The target is a UPF0033 domain-containing protein.

Target sequence: MSPIEISCIGETCITEHIVKFRNAYNKAKPGEIFILVGDNELGKKEILKAAEFMGIEIVEIKDSNNQWTIKFRKG

Starting antibody Fv, numbered sequentially along each of VH and VL: VH: EVQLQQSGAELVRAGSSVKMSCKASGYTFTDYEMNWVKQRPGQGLEWIGYIDARSGSAKYNEKFKGKTTLTVDKSSSTAYMQLRSLTSEDSAVYFCARLQIDHNALYFDYWGQGTTLTVSS VL: DIQMTQTTSSLSASLGDRVTISCRASQDVYNYVNWYQQKPDGTVSLLIYYTSRLYSGVPSRFSGSGSGTDYSLTISNLEQEDIATYFCQQLGSVPATFGGGTKLEIK

Predicted complex (target, then binder):
């Protein structure tokens, strides 16, 4: 099992964060974990708002070293 | 009220460069991305790229890389687009448009009035 | 790049009519489709986003639908002010891409 992992490191634009999140979700198969990593707090906030609206399970959120990692499950 | 006021029509020689502007008012300029769109007569709309007004980071449609430079001036709430090495193919109306997000949806909620560029030989 | 196709380039209808404008994507765009109106004076404004969400201040006679690769804009009870060109746009991926437009005339 190799979960999809997408990097938003160094990205400041909301468009890129949301599009990357959507693409990861659409590539994942039902039941699979997919992961986003980034370093922008506005991007993180918008991804989490989109996930909540779409009803996507958030498995884990980690914050360390000015970076965030979010694990999602495609239900 | 949100407004995007674009600079006036341009008539320029082939081979030269032009820089047009899009002045924003009625909102916090640095909270939004600005997009640019080209419309040639008899053709549809083409997305050129966008710029994050906070960081100045820009992304370009591959078709416009090398042709176009996007910049912002935060102090005047103004976005700029420079086109270089102009040809007749660059004659068009150019729009700026603000990106909005509604949860997961992305769209252009406000558009400038357009700047007409005419490139003469 | 995702190509958006509006096969009908112009359309003529009567006041009070119901018209549907079609837009087809070259691949699934997951409902990330927006619709814009360009008035004869060149002014562009948003009508519909995310396939079917009506933008604030847009009359309820405008509606959108679709899924997968097939999307449409419906205008019920046509009014004189609806004379315009209508563009679909996908923003499911970058670069954003637009349909070629459908010019609506009232006869």
């Amino acid at each position: 099992m190799s979960p999809i992992e997408i990097s938003c490191i160094g990205e400041t634009c909301i468009t890129e964060h949301i599009v990357k999140f959507r693409n990861a979700y659409n590539k994942a198969k039902p039941g699979e974990i997919f992961i986003l990593v980034g370093d922008n707090e506005l991007g993180k906030k918008e991804i989490l708002k989109a996930a909540e609206f779409m009803g996507i399970e958030i498995v884990e959120i980690k914050d360390s070293n000015n970076q965030w990692t979010i694990k999602f499950r495609k239900g | 009220e949100v407004q995007l006021q674009q600079s006036g029509a341009e008539l320029v020689r082939a081979g030269s460069s032009v820089k047009m502007s899009c002045k924003a008012s009625g909102y916090t300029f640095t909270d939004y991305e600005m997009n640019w769109v080209k419309q040639r007569p008899g053709q549809g709309l083409e997305w050129i790229g966008y710029i994050d007004a906070r960081s100045g980071s820009a992304k370009y449609n591959e078709k416009f890389k090398g042709k176009t430079t996007l910049t912002v001036d935060k102090s005047s709430s103004t976005a700029y687009m420079q086109l270089r090495s102009l040809t007749s193919e660059d004659s068009a109306v150019y729009f700026c448009a603000r990106l909005q997000i509604d949860h997961n949806a992305l769209y252009f909620d406000y558009w400038g009035q357009g700047t007409t560029l005419t490139v003469s030989s | 790049d995702i190509q958006m196709t509006q096969t009908t380039s112009s359309l003529s209808a009567s006041l009070g009519d119901r018209v549907t404008i079609s837009c087809r994507a070259s691949q699934d765009v997951y409902n990330y489709v927006n619709w814009y109106q360009q008035k004869p004076d060149g002014t562009v404004s948003l009508l519909i986003y995310y396939t079917s969400r009506l933008y604030s201040g847009v009359p309820s006679r405008f509606s959108g639908s679709g899924s997968g690769t097939d999307y449409s804009l419906t205008i019920s009870n046509l009014e004189q002010e609806d004379i315009a060109t209508y563009f679909c746009q996908q923003l499911g991926s970058v670069p954003a891409t637009f349909g070629g437009g459908t010019k609506l005339e009232i006869k």

All structures and binding effects described here are computed, not measured.

## Mutant 1

Q: What does VH Q100M, in CDR-H3, do to binding?

A: Predicted binding is stronger, and this mutant becomes the parent sequence. Neither glutamine nor methionine keeps a stable contact with the target, and VH S55 loses its hydrogen bond to target T12, so the contacts do not explain the gain.

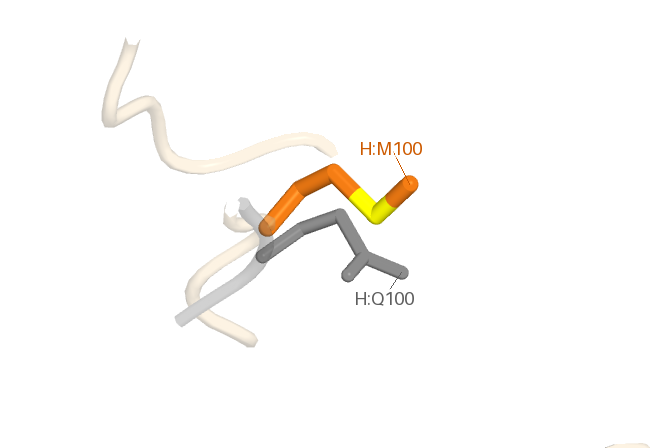
VH Q100M, with the old side chain gray and the new one orange; target residues, blue in other close-ups, are too distant to appear. Each close-up shows one of several predicted models, with close polar atoms joined by dashes; the description keeps to bonds found in a majority of the models.

## Mutant 2

Q: How does the CDR-L1 replacement VL Y32L fare?

A: Computed binding goes down sharply. Leucine still lies against target R22, but the VL G92 backbone loses its hydrogen bond to that arginine. Tyrosine's flat ring may hold R22 in position for this bond.

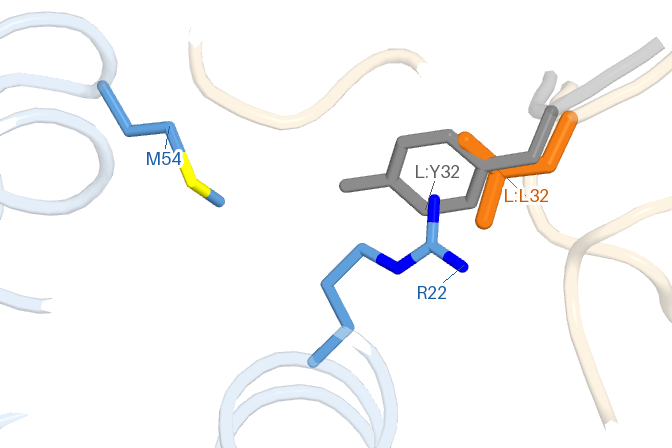
VL Y32L beside target R22 and M54.

## Mutant 3

Q: What follows from VH Y50T and D52S in CDR-H2?

A: The pair is predicted to impair binding. VH Y50 covers target C13 and T15 and hydrogen-bonds to E16, whereas the shorter threonine loses the bond and most of that packing. VH position 52 only grazes target T12 either way. Despite new packing elsewhere, the VL G92 bond to target R22 also disappears.

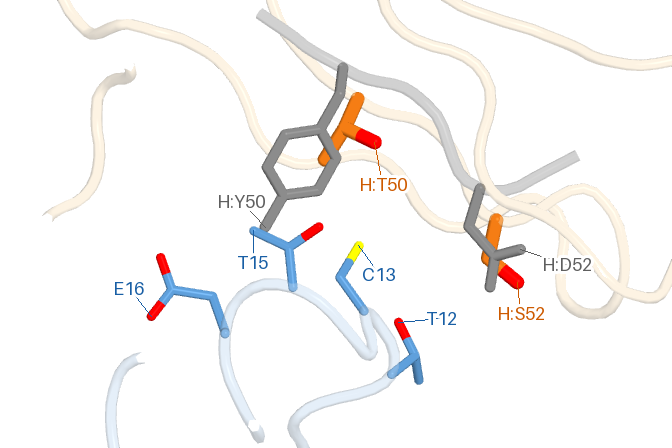
VH Y50T and D52S with target T12, C13, T15 and E16.

## Mutant 4

Q: How do VH H103A and N104Q in CDR-H3 affect binding?

A: Predicted binding is about the same. Alanine still meets target F53, while glutamine keeps the backbone hydrogen bond to target R22 and the M54 contact, adding packing against R22. The parent sequence is retained.

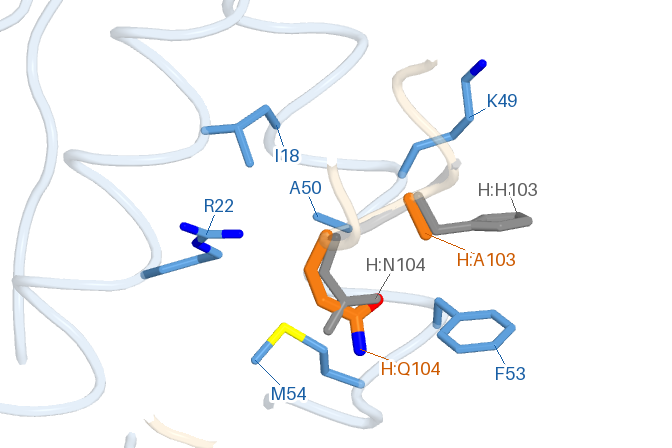
VH H103A and N104Q near target R22, F53 and M54.

## Mutant 5

Q: What happens with VL Y32K in CDR-L1 and VL S93P in CDR-L3?

A: Predicted binding is much weaker. No reliable bound structure emerges, so the new contacts are unknown. Lysine would put a positive charge beside target R22, and proline could distort the loop that bonds to it, but both explanations are inferences.

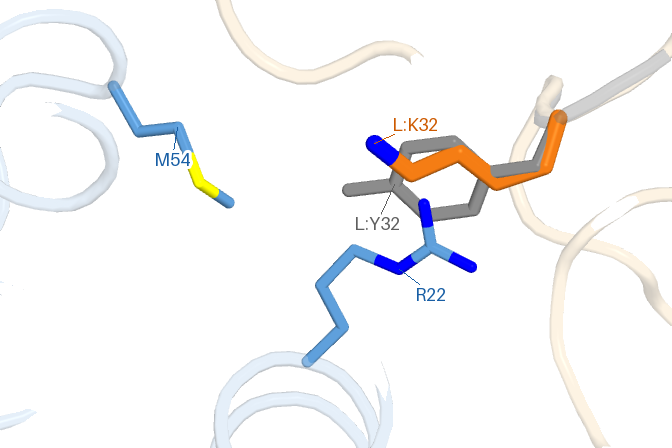
VL Y32K laid onto the parent sequence's pose, with target R22 and M54.

## Mutant 6

Q: What is the effect of VH S57D and K59T in CDR-H2, plus VH N104S?

A: Computed binding falls a long way. Threonine gives up the lysine's salt bridge to target E11 and most of its contact with C13 and E16. VH S104 keeps the backbone bond to target R22 but loses M54, while VH D57 still bonds to target T12. Either shortened side chain could be responsible, as could the added negative charge.

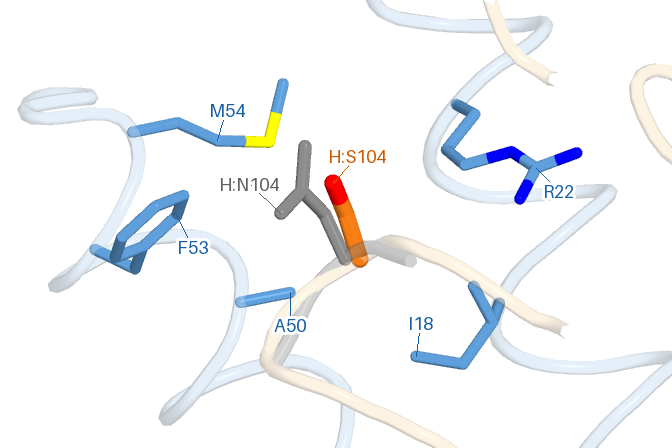
VH N104S facing target R22, F53 and M54.

## Mutant 7

Q: How does VH L99F, in CDR-H3, compare with the parent sequence?

A: Its predicted binding is weaker. Phenylalanine rests against target T15, which leucine hardly reaches, but VH Y50 loses its own T15 contact and VH R54 leaves target L42. The larger ring may crowd its neighbours.

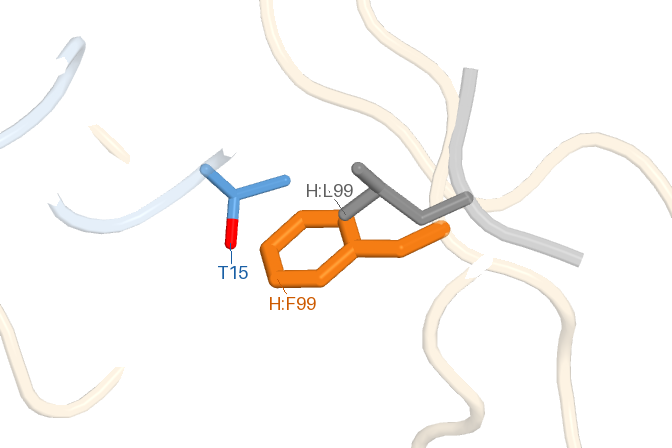
VH L99F next to target T15.

## Mutant 8

Q: What comes of combining VH N104E, VH L106I and VL Y32N?

A: Computed binding goes down. Both CDR-H3 replacements add packing, glutamate against target R22 and F53 and isoleucine against target T15, and VL N32 hydrogen-bonds to target R22. However, VH R54 loses target L42 and VL G92 loses its bond to target R22. The latter echoes VL Y32L, suggesting that the missing ring matters.

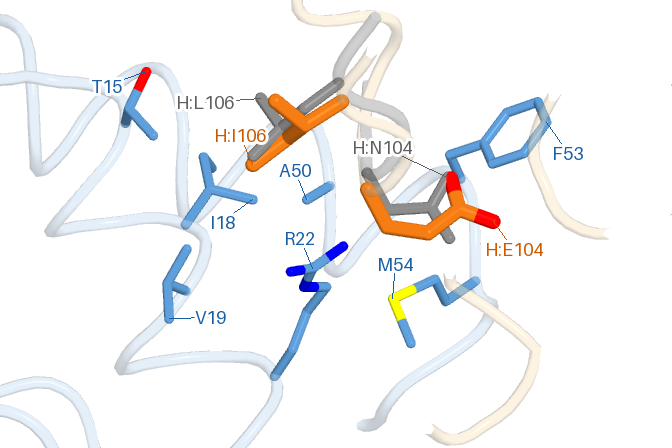
VH N104E and L106I with target T15, I18, R22, F53 and M54.

## Mutant 9

Q: What does VL R53F do in CDR-L2?

A: It leaves predicted binding essentially unchanged and is not kept. Arginine leans on target F53, whereas phenylalanine finds no lasting contact, so this interaction appears dispensable.

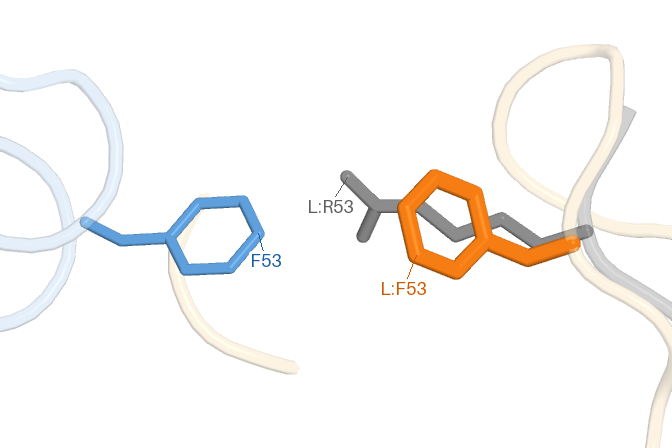
VL R53F and target F53.

## Mutant 10

Q: How does binding respond to VH E33Q in CDR-H1 and VH I101L in CDR-H3?

A: They are predicted to impair binding greatly. Glutamine keeps a hydrogen bond to target T15 but loses glutamate's bonds to the I14 and T15 backbone. These residues begin a helix, where exposed amides typically favor a negative charge. Leucine meanwhile trades target I14 for I18 and E46, so this mutant cannot separate the two effects.

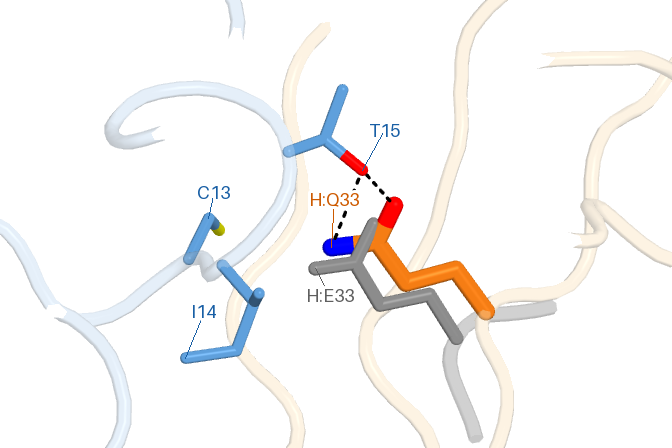
VH E33Q at target C13, I14 and T15.

## Mutant 11

Q: What happens when VH N104H is paired with VL S93D?

A: Computed binding goes up, and both replacements enter the parent sequence. Histidine preserves the backbone bond to target R22 and the M54 contact, and also lies against F53. In CDR-L3, serine only brushes target V19 and R22, while aspartate hydrogen-bonds to target N23. The ring packing, the polar bond or both may account for the gain.

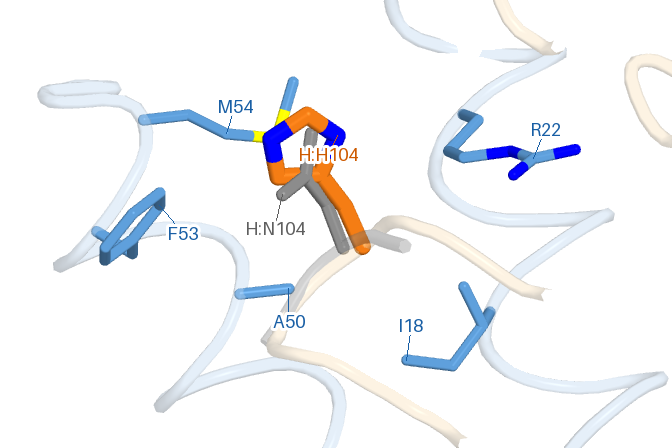
VH N104H beside target R22, F53 and M54.

## Mutant 12

Q: How do VH Y50F, VL D93N and VL V94L fare together?

A: Predicted binding holds level, and the parent sequence stays. Phenylalanine loses the hydrogen bond to target E16 but still covers C13 and T15. Asparagine keeps the bond to target N23, and leucine packs against target E16. The VH Y50 ring seems to matter more than its hydroxyl, although leucine could be compensating.

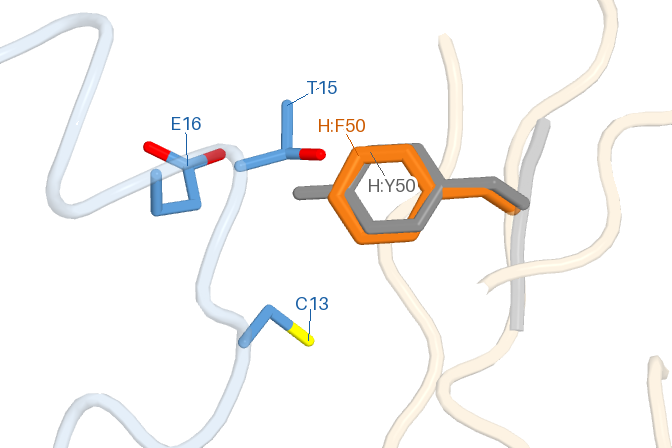
VH Y50F with target C13, T15 and E16.

## Mutant 13

Q: What is the effect of VL G92N in CDR-L3?

A: Computed binding hardly moves, and glycine is retained. The hydrogen bond to target R22 comes from the binder's backbone, so it can survive the added side chain. Several VH contacts rearrange with no evident net effect.

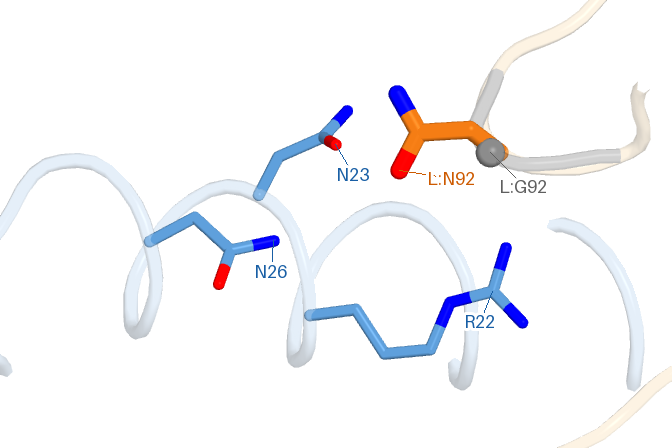
VL G92N near target R22, N23 and N26.

## Mutant 14

Q: What does removing a side chain with VH H103G do?

A: Predicted binding remains similar, and the replacement is not adopted. Histidine packs against target F53, while glycine only skims target A50 and F53. The histidine apparently contributes little, perhaps because VH H104 also covers that ring.

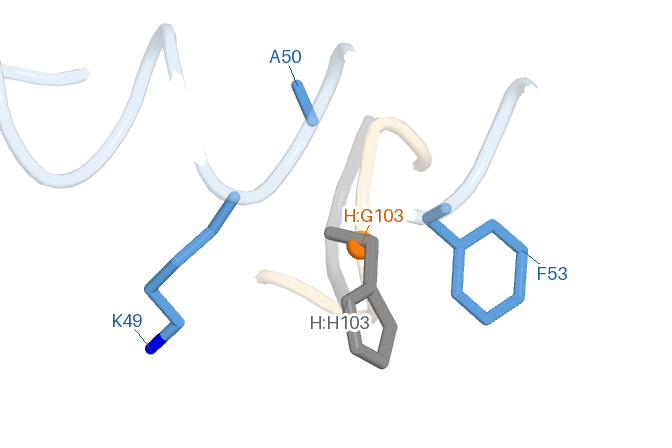
VH H103G opposite target K49, A50 and F53.

## Mutant 15

Q: What follows from VL Y30D in CDR-L1 together with VL G92R?

A: Predicted binding is weaker. Aspartate exchanges tyrosine's packing against target N26 for a hydrogen bond, and arginine keeps the backbone bond to target R22 while adding a bond to N23. These bonds may not repay the lost ring and the cost of stripping water from charged groups. Contacts in CDR-H2 also shift.

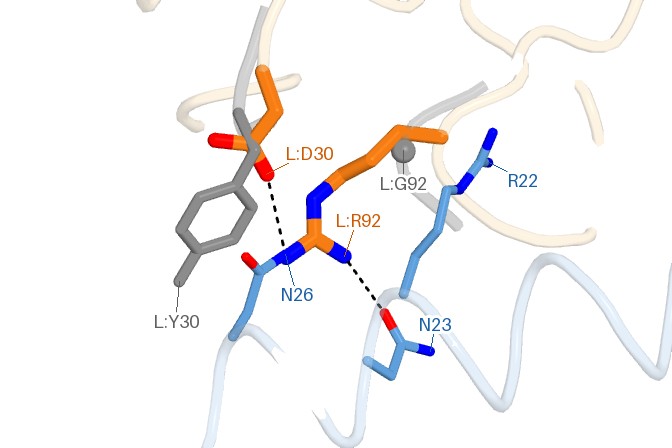
VL Y30D and G92R with target R22, N23 and N26.

## Mutant 16

Q: How do VH E33V and D52N affect binding?

A: Computed binding drops steeply. The complex cannot be modelled with confidence, but valine's side chain cannot form glutamate's hydrogen bonds to target I14 and T15. That is the likelier cause, since VH D52 has only marginal contact with target T12 and C13.

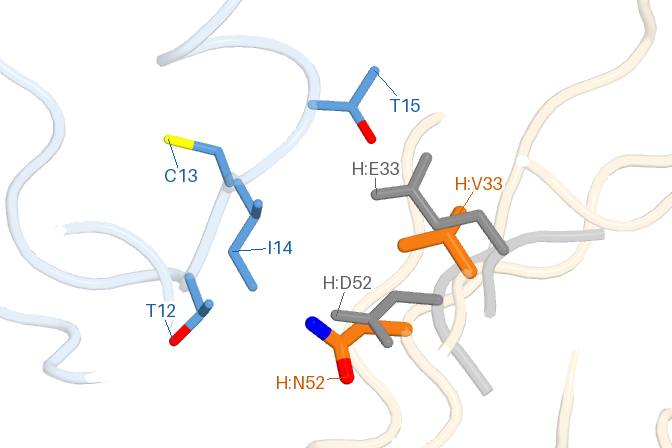
VH E33V and D52N with target T12, C13, I14 and T15.

## Mutant 17

Q: What comes of VH L99T, I101L and H103F, all in CDR-H3?

A: The combination is predicted to improve binding and becomes the parent sequence. VH T99, like the leucine before it, scarcely meets target T15. VH L101 exchanges target I14 for I18 and E46, and VH F103 reaches target K49 as well as F53. Broader nonpolar packing may explain the gain, though no replacement is isolated. The presence of VH I101L here also points to VH E33Q as the main problem in mutant 10.

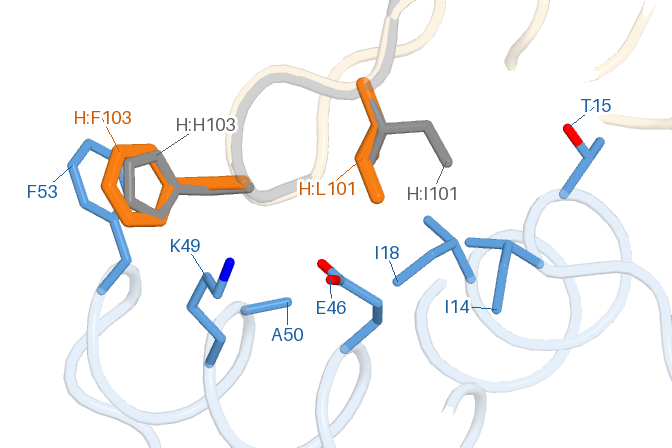
VH I101L and H103F among target I14, I18, E46, K49 and F53.

## The final design

Mutant 17 is the best design overall, with much stronger predicted binding than the starting antibody and a confidently modelled interface. It carries VH L99T, Q100M, I101L, H103F and N104H, along with VL S93D.

Final sequence: VH: EVQLQQSGAELVRAGSSVKMSCKASGYTFTDYEMNWVKQRPGQGLEWIGYIDARSGSAKYNEKFKGKTTLTVDKSSSTAYMQLRSLTSEDSAVYFCARTMLDFHALYFDYWGQGTTLTVSS VL: DIQMTQTTSSLSASLGDRVTISCRASQDVYNYVNWYQQKPDGTVSLLIYYTSRLYSGVPSRFSGSGSGTDYSLTISNLEQEDIATYFCQQLGDVPATFGGGTKLEIK

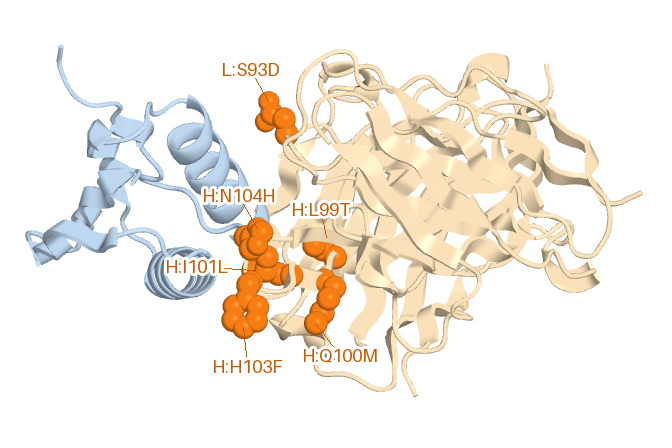
The whole final complex, with the target pale blue, the binder pale orange and the side chains that differ from the start as orange spheres.

## What this target wants from a binder

Around target E11 to E16, the predictions favor a carboxylate at VH 33 to cap the helix, an aromatic ring at VH 50 over target C13 and T15, and probably lysine at VH 59 to pair with target E11. At target R22, they favor tyrosine at VL 32, with backbone hydrogen bonds from VL 91, VL 92 and VH 104.

On the helical surface formed by target I18, E46, K49, F53 and M54, the preferred combination is leucine at VH 101, phenylalanine at VH 103 and histidine at VH 104, supported by VH L106. A hydrogen-bonding aspartate or asparagine at VL 93 appears to suit target N23. Methionine is favored at VH 100 without any stable target contact. Most of these preferences are inferred from grouped replacements.

The predictions argue against neutralizing VH E33, removing the rings at VL 32 or VH 50, and adding bulk at VH 99. Shortening VH 59 and 104 together also looks risky. Extra contacts alone are a poor guide, since several mutants gain packing or hydrogen bonds while their computed binding goes down.